The target is an Hpt domain-containing protein from Polaribacter.

Target sequence: MITEQPNFTVIDKMSGGSSDVRVLILEVIKEEFPEEQKEYFYQLEQKNYKKLQEIVHKIKHKISTLGLEESYVIANNYEKNLRKESLELATDFKDILTIIENFVKKIS

Starting antibody Fv (each chain numbered sequentially; H: marks heavy-chain residues, L: light-chain residues, and target residues have no prefix): VH: EVHLLESGGNLVQPGGSLRLSCAASGFKSIIYGMSWVRQAPGKGLEWVSGVRPVGRTIDYADAVKGRFTITRDNSKNTLYLQMNSLRAEDTAIYYCAKSHYLLELRAFDSWGQGTLVTVSS VL: DIQMTQSPSSLSASVGDRVTITCQASQDIGEETAWYQQKPGKAPELRIYDGYFYDTGVPSRFSGSGSGTDFTFTISSLQPEDIATYYCQQNQDTPFTFGPGTKVDIK

Predicted structure:
């Protein structure tokens, strides 16, 4: 269902179009996202809703930074579901993580 | 890891000038928001000024606008605060702070130890 | 400018007590708040951001809640190392104003 792909619209706006600044931002995402994804699946297995909320919130910011506007709405709603100890939208969120994972591998 | 070190605090007479420095290490400050926050003796925290990532948008609290200038030297990973026309009410510990989020100026997750500025006759 | 108020200005409680600090914004700021802990003689430390999220390593006894104009910071079981002054901060727009602080002591 989710066909949205990462883009540089947000990054380039905030960097003033500087390619050096874009590289620095992408290096942080490349370093942080894999560990956040690992921690997400670990806490999902543990059913630790408080930790899940924290991780989803952190990843939501990266979703926004990568210009993923539709995915951001889904992640935001999933975060709200986690506050109610509901896993509704977990499958959609997993698809979003795969999109970002593939992007991070491509820029590695 | 992430470390912020302020310097340049001193005793200065009213009307004087002072330049504060904040040396950053363990991260590239250009991609984070950086702020100065001050605390008068026995008082609360007051946000003074901030520079957004890449340094193109700069904001000041009304109390310091026109007297203070924030700058960032990306080659030295260092933030500065030039303080002119100093007043007794500018007496405070000045902290340097880093934003939590990439590309934003909010939620200060790292702070330096502060540097004391005293404005007194 | 968005004004922040905080209540109480100080409190004294026993180890193990539940402590609640409140903060009010002069306008609707959604969930865009942060809470800082400042121990005597030290720089502030971020404890809660975006209303109710905390940084890695923050004890689970700390929590935040609220939306709109009214926000709370709670310590579920006060510990001796929690002696500090606590500040709320609005993160919606510059100047990123702080509340006046709440001093927490052990009696």
């Amino acid at each position: 269902m989710i066909t949205e792909q990462p883009n540089f619209t947000v990054i380039d706006k905030m960097s003033g179009g500087s390619s050096d600044v874009r590289v620095l931002i992408l290096e942080v995402i490349k370093e942080e996202f894999p560990e956040e994804q690992k921690e997400y699946f670990y806490q999902l297995e543990q059913k630790n809703y408080k930790k899940l909320q924290e991780i989803v919130h952190k990843i939501k910011h990266k979703i926004s930074t990568l210009g993923l506007e539709e995915s951001y709405v889904i992640a935001n709603n999933y975060e709200k579901n986690l506050r109610k100890e509901s896993l509704e939208l977990a499958t959609d969120f997993k698809d979003i993580l795969t999109i970002i994972e593939n992007f991070v591998k491509k820029i590695s | 890891e992430v470390h912020l070190l302020e310097s340049g605090g001193n005793l200065v007479q009213p009307g004087g000038s002072l330049r504060l420095s904040c040396a950053a290490s363990g991260f590239k400050s250009i991609i984070y928001g950086m702020s100065w926050v001050r605390q008068a003796p026995g008082k609360g925290l007051e946000w003074v000024s901030g520079v957004r990532p890449v340094g193109r948008t700069i904001d000041y609290a009304d109390a310091v606008k026109g007297r203070f200038t924030i700058t960032r030297d990306n080659s030295k990973n260092t933030l500065y605060l030039q303080m002119n026309s100093l007043r007794a009410e500018d007496t405070a510990i000045y902290y340097c702070a880093k934003s939590h989020y990439l590309l934003e100026l909010r939620a200060f997750d790292s702070w330096g130890q502060g540097t004391l500025v005293t404005v007194s006759s | 400018d968005i004004q922040m108020t905080q209540s109480p200005s100080s409190l004294s409680a026993s180890v193990g007590d539940r402590v609640t600090i409140t903060c009010q914004a002069s306008q609707d700021i959604g969930e865009e708040t942060a809470w800082y802990q400042q121990k005597p003689g030290k720089a502030p430390e971020l404890r809660i951001y975006d209303g109710y999220f905390y940084d890695t390593g923050v004890p689970s006894r700390f929590s935040g809640s609220g939306s709109g104009t009214d926000f709370t910071f709670t310590i579920s079981s006060l510990q001796p190392e929690d002696i500090a002054t606590y500040y709320c901060q609005q993160n919606q727009d510059t100047p990123f104003t702080f509340g006046p602080g709440t001093k927490v002591d052990i009696k």

All structures and binding effects described here are computed; none has been measured.

## Mutant 1

L:F53N is predicted to leave affinity about as it is, and the starting design is kept. In CDR-L2, the phenylalanine lies against Q53, E54, H57 and E79, whereas asparagine only grazes K50 and E54. The ring apparently gains little from covering this polar patch.

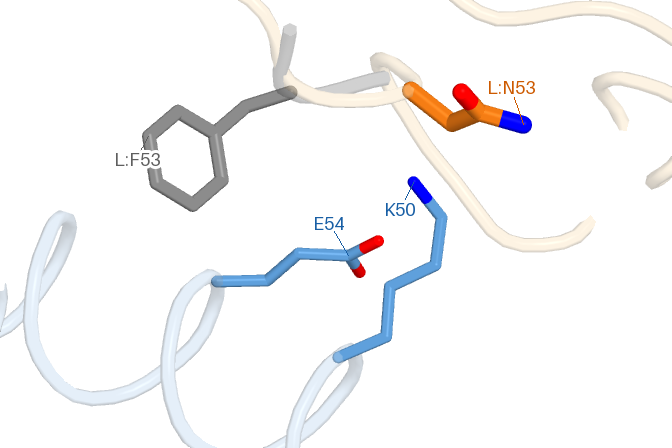
L:F53N near K50 and E54, with the old binder laid onto the new pose, the old side chain gray, the new one orange and target residues blue. The close-ups each come from a single predicted structure, whose polar contacts are dashed; the text follows the consensus of the predictions, so the two can differ.

## Mutant 2

Compared with the best design so far, L:Y49H has weaker predicted binding and is dropped. This framework tyrosine brushes H57 and K58, while histidine makes no lasting contact. H:Y101 gains packing against H57, and these small changes do not clearly explain the loss.

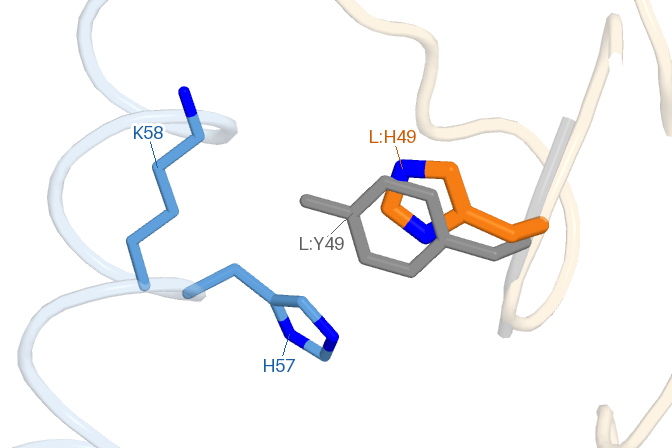
L:Y49H with target residues H57 and K58.

## Mutant 3

The predicted affinity of H:I31L decreases, so isoleucine stays. Both side chains rest on L24 and I25 from CDR-H1, but in the mutant the neighboring H:I30 loses V21. A new hydrogen bond from H:R56 to the K13 backbone and packing of H:Y101 on H57 do not compensate. Leucine and isoleucine differ only in branching, which suggests that shape matters on this hydrophobic patch.

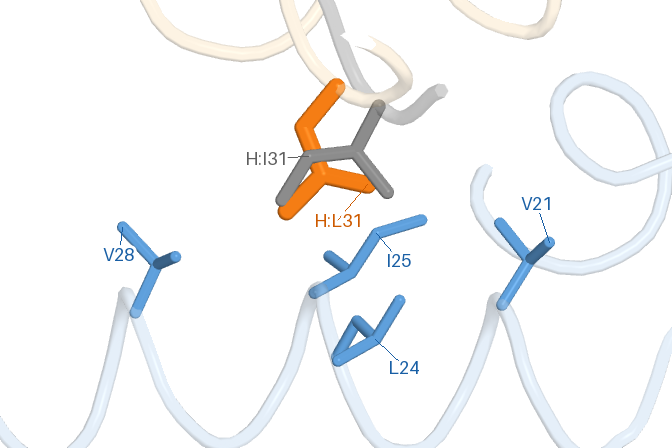
L24 and I25, flanked by V21 and V28, at the site of H:I31L.

## Mutant 4

Once H:I31S is made, the modeled interaction is severely undermined, and the replacement is discarded. No reliable bound structure emerges. Small, polar serine probably cannot cover L24 and I25 as isoleucine does.

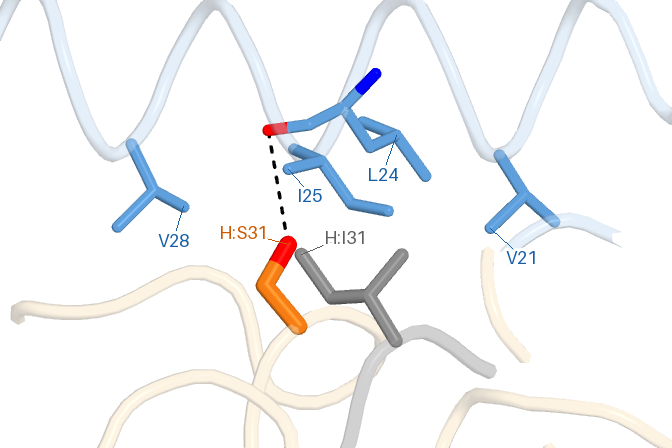
H:I31S with target residues V21, L24, I25 and V28.

## Mutant 5

L:Y52R + L:F53Y is expected to gain affinity and becomes the best design so far. L:Y53 keeps the ring against Q53, E54 and H57 and adds hydrogen bonds to E79 and R83. L:R52 still lies against R83, but trades the tyrosine's hydrogen bond for a close approach of like charges. The new hydroxyl is a plausible source of the gain, although the two replacements are not tested separately.

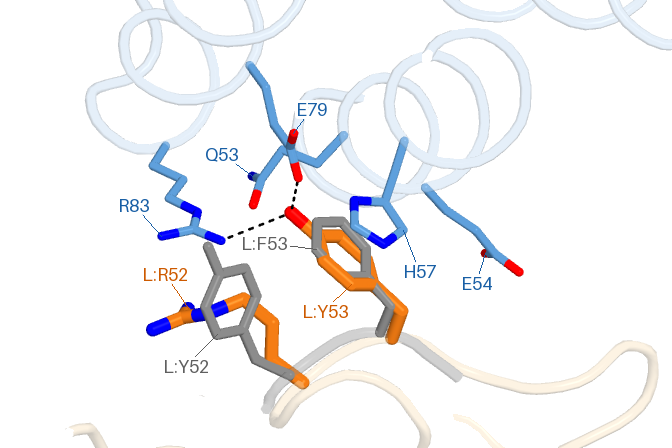
L:Y52R + L:F53Y with target residues Q53, E54, H57, E79 and R83.

## Mutant 6

H:Y101F + L:Y53N is predicted to perform worse than the best design so far and is set aside. In CDR-H3, H:F101 stays against H61 but has no hydroxyl to bond with H57. L:N53 gives up the tyrosine's packing and hydrogen bonds, only skimming K50 and E54. L:R52 leaves R83 for H57 and a salt bridge with E79, while L:Y54 loses its packing on K50. Asparagine was tolerated in place of L:F53, so any cost here may reflect the lost hydrogen bonds.

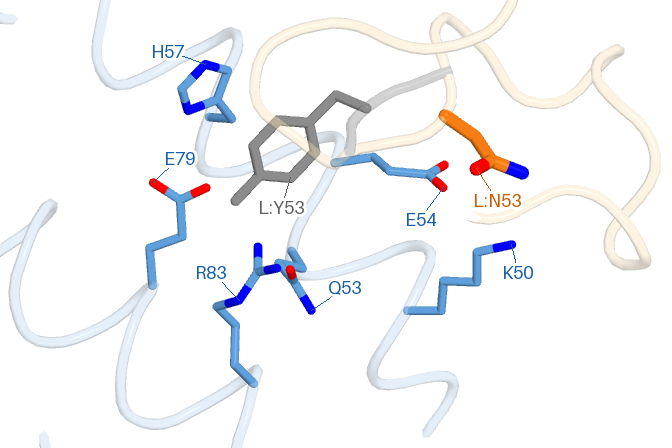
L:Y53N with target residues K50, Q53, E54, H57, E79 and R83.

## Mutant 7

L:Y54L improves predicted affinity and is carried forward. The CDR-L2 tyrosine lies against K50 and hydrogen bonds to it, whereas leucine only brushes E54. H:I30 also loses its packing on V21. The contacts do not explain the gain, but they suggest that holding K50 is dispensable.

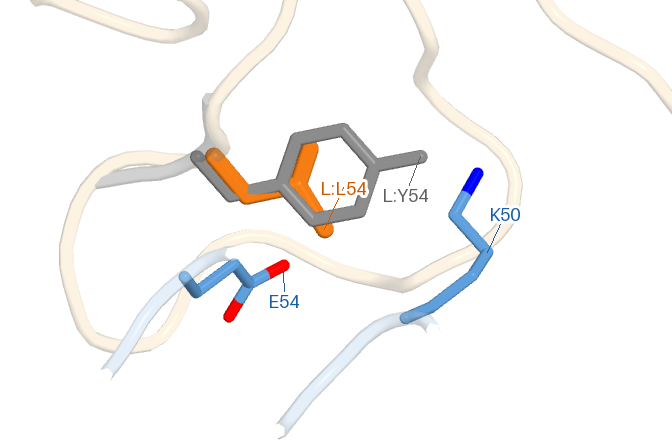
L:Y54L with target residues K50 and E54.

## Mutant 8

Against the best design so far, H:L102G + L:N91Y is weaker in the prediction and is not kept. H:L102 rests on V28 and bonds to H61 through its backbone. Glycine does neither, and H:Y101 loses its bond to H57. Position L:91 makes no stable target contact with either residue. Lost hydrophobic surface and a looser CDR-H3 are likely causes, though an indirect effect of L:N91Y is possible.

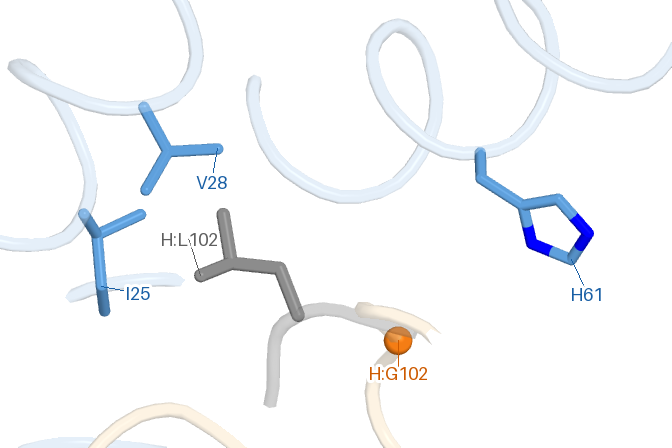
H:L102G with target residues I25, V28 and H61.

## Mutant 9

The predicted affinity of H:Y32F + H:E104R + L:D50L + L:L54F falls sharply, and none of these replacements is retained. H:F32 settles against V28, L:F54 reaches K50, and H:R104 lies against H61 as the glutamate did. L:L50 still touches H57 but cannot make the aspartate's hydrogen bond. Although L:Y49 gains a bond to E54, H:Y101 loses its bond to H57, H:K28 leaves L24, and H:L103 leaves I25. The damage is too widespread to assign to one replacement.

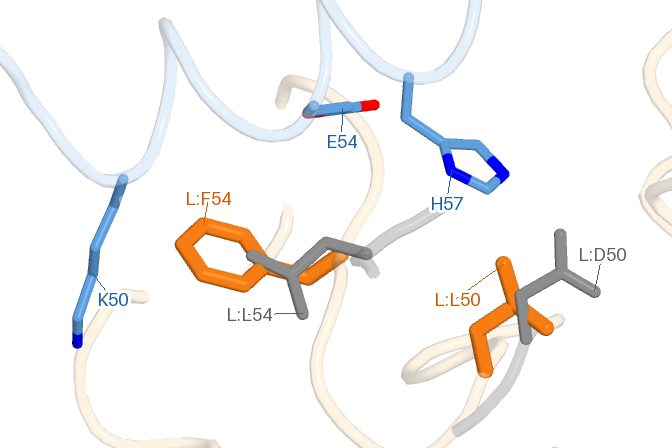
L:D50L + L:L54F with target residues K50, E54 and H57.

## Mutant 10

With L:E31K + L:Y53T, the modeled interaction is greatly weakened, and the pair is dropped. The complex cannot be placed with confidence. In CDR-L1, L:E31 had formed a salt bridge with R83, which lysine would tend to repel. Threonine is also probably too short to reach E79 and R83 as L:Y53 does.

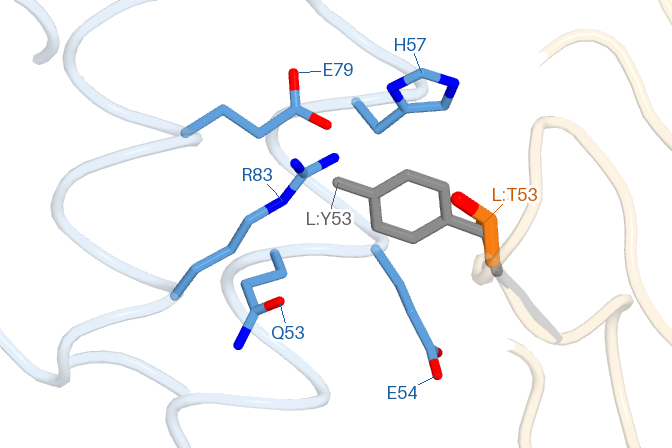
L:Y53T with Q53, E54, H57, E79 and R83, the mutant laid onto the earlier design's pose.

## Mutant 11

H:V54F + H:G55E + L:Y49W + L:D50L is expected to lose much affinity and is discarded. In CDR-H2, H:F54 contacts M14, V21 and I25 where valine met S15 and V21, and H:E55 finds no partner. L:W49 spreads over E54, H57 and K58, while L:L50 again lacks the hydrogen bond to H57. Packing is lost between H:Y101 and H61, L:R52 and R83, and L:Y53 and H57. The larger rings may make their contacts at the expense of the surrounding fit.

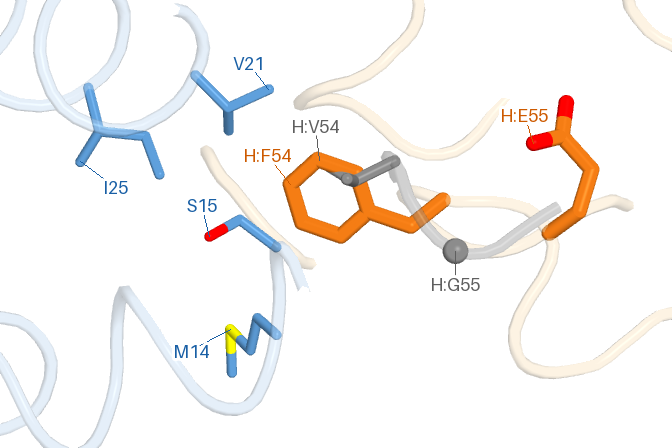
H:V54F + H:G55E with target residues M14, S15, V21 and I25.

## Mutant 12

H:I30F + H:L103V + L:E31Q + L:Y53Q is predicted to perform far worse than the best design so far, which stands. With no dependable bound structure, only the old contacts offer clues. Valine shortens the side chain that covered M14 and I25, and phenylalanine adds bulk near V21 and L24. The glutamines remove the charge that paired with R83 and the ring that lay on Q53, E54 and H57. Any of these could contribute.

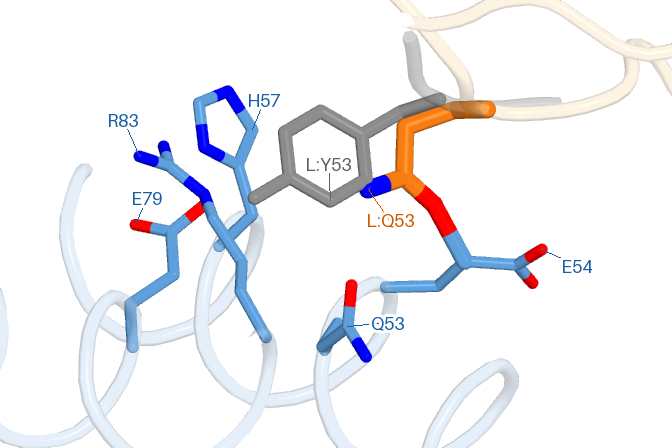
L:Y53Q with target residues Q53, E54, H57, E79 and R83.

## Mutant 13

H:K28Y + H:V54L + H:L102S + L:Y53H greatly weakens predicted affinity and is not kept. The model finds no convincing binding arrangement. The replaced residues had touched L24 (H:K28), S15 and V21 (H:V54), V28 (H:L102) and the patch around E79 (L:Y53). Serine removes hydrophobic surface and histidine lacks tyrosine's reach, but their effects cannot be separated from the rest.

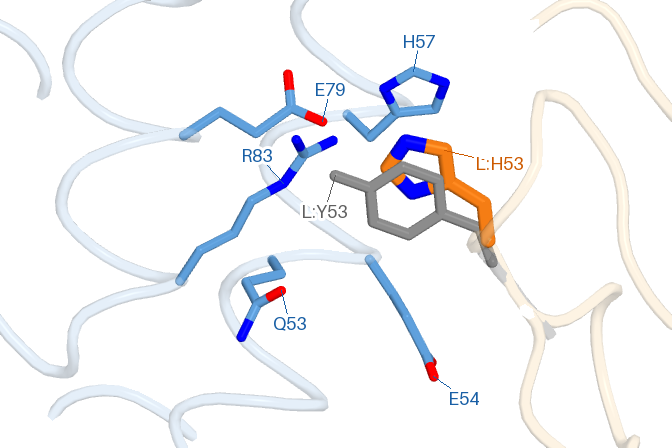
L:Y53H with Q53, E54, H57, E79 and R83, the mutant laid onto the earlier design's pose.

## Mutant 14

Relative to the best design so far, L:E31V has weaker predicted binding, so glutamate stays. The salt bridge with R83 disappears, and valine makes no persistent contact in its place. As a single replacement, this is the clearest evidence that the charge pair contributes.

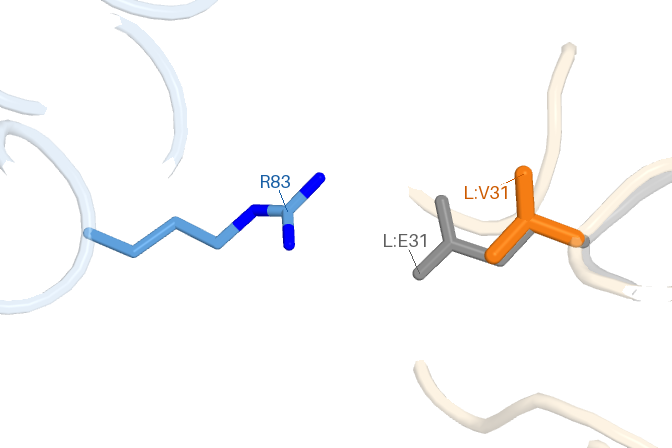
L:E31V with target residue R83.

## Mutant 15

The predicted affinity of L:D50E + L:Y53L decreases, and the pair is set aside. L:E50 keeps the charge and touches H57 but loses the hydrogen bond, perhaps because it is too long. L:L53 lies against E54 and H57 yet cannot bond to E79 or R83. A new salt bridge from L:R52 to E79, with added packing of H:V54 on M14 and H:Y101 on H57, does not make up the difference.

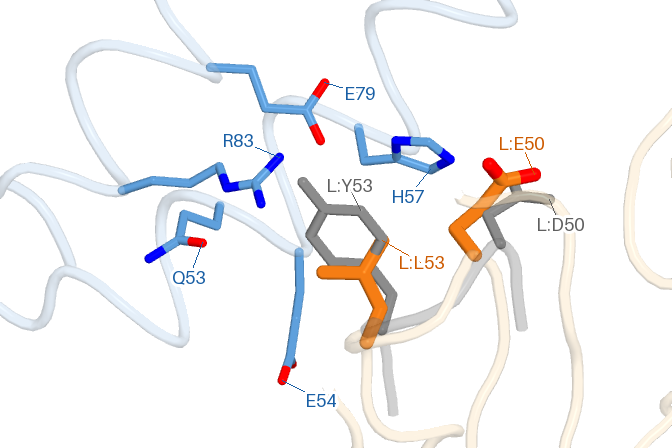
L:D50E + L:Y53L with target residues Q53, E54, H57, E79 and R83.

## Mutant 16

Once H:K28H + H:Y101F + L:L54S + L:T94L is made, the modeled interaction is strengthened, giving a new best design so far. H:F101 gives up the bond to H57 and lies against K58 as well as H61. H:E104 gains a hydrogen bond to H61, and L:D55 forms a salt bridge with K58, despite also nearing the like-charged E54. H:H28 keeps the contact with L24, L:S54 still grazes E54, and L:L94 makes no stable target contact. No replacement can be credited alone, but the H:Y101 hydroxyl appears dispensable, which points toward L:Y53N as the liability in mutant 6.

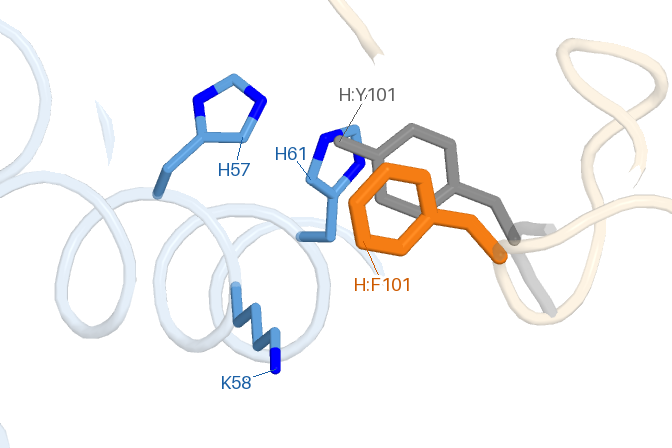
H:Y101F with target residues H57, K58 and H61.

## Mutant 17

H:G55S + H:F101Q + L:G51A + L:D55N is expected to keep about the same affinity, and the best design so far is unchanged. H:Q101 no longer covers K58, but lies against H61 and hydrogen bonds to it, while H:E104 loses its bond to that histidine. L:N55 sheds both the attraction to K58 and the repulsion from E54. H:S55 and L:A51, like the glycines they replace, do not engage the target. The gains and losses may roughly cancel.

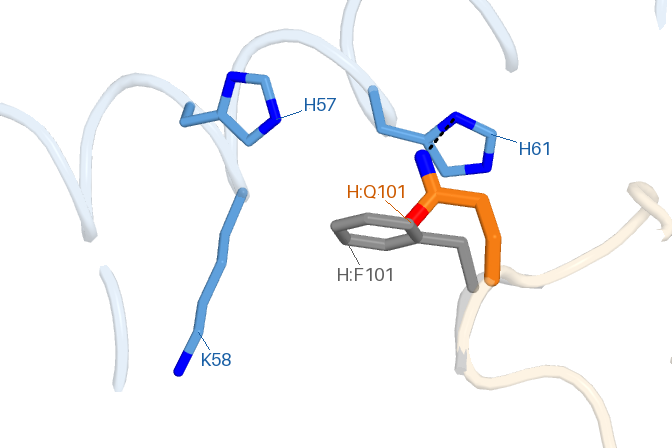
H:F101Q with target residues H57, K58 and H61.

## The final design

The best design overall is mutant 16, which carries H:K28H + H:Y101F + L:Y52R + L:F53Y + L:Y54S + L:T94L relative to the start. Its predicted binding is far stronger than that of the starting design, and its interface is modeled with confidence.

Final sequence: VH: EVHLLESGGNLVQPGGSLRLSCAASGFHSIIYGMSWVRQAPGKGLEWVSGVRPVGRTIDYADAVKGRFTITRDNSKNTLYLQMNSLRAEDTAIYYCAKSHFLLELRAFDSWGQGTLVTVSS VL: DIQMTQSPSSLSASVGDRVTITCQASQDIGEETAWYQQKPGKAPELRIYDGRYSDTGVPSRFSGSGSGTDFTFTISSLQPEDIATYYCQQNQDLPFTFGPGTKVDIK

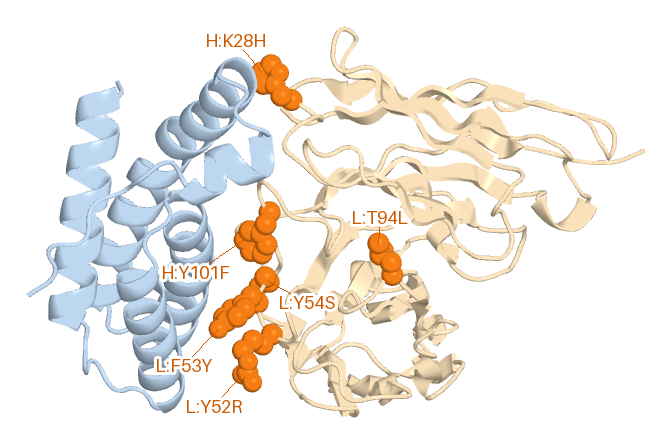
The final complex, with the target pale blue, the binder pale orange and side chains that differ from the start as orange spheres.

## What the target wants

The predictions favor aliphatic heavy-chain residues on the hydrophobic surface formed by M14, V21, L24, I25 and V28. Isoleucine is preferred at H:31, where even leucine does worse. H:V54, H:L102 and H:L103 complete the cover, although they are changed only in combinations. Beside H61, position H:101 accepts tyrosine, phenylalanine or glutamine in suitable company.

On the polar surface, the predictions favor well-placed light-chain partners: glutamate at L:31 for R83, aspartate at L:50 for H57, and tyrosine at L:53, alongside L:R52, for E79 and R83. Tyrosine is also preferred to histidine at L:49, while L:54 does well with leucine or serine and needs no grip on K50.

The changes to avoid, according to the models, are shrinking the hydrophobic side chains, removing or reversing the charge at L:31, and giving up the hydrogen bonds of L:D50 and L:Y53. Adding bulk simply to touch more of the target brings no reliable predicted gain.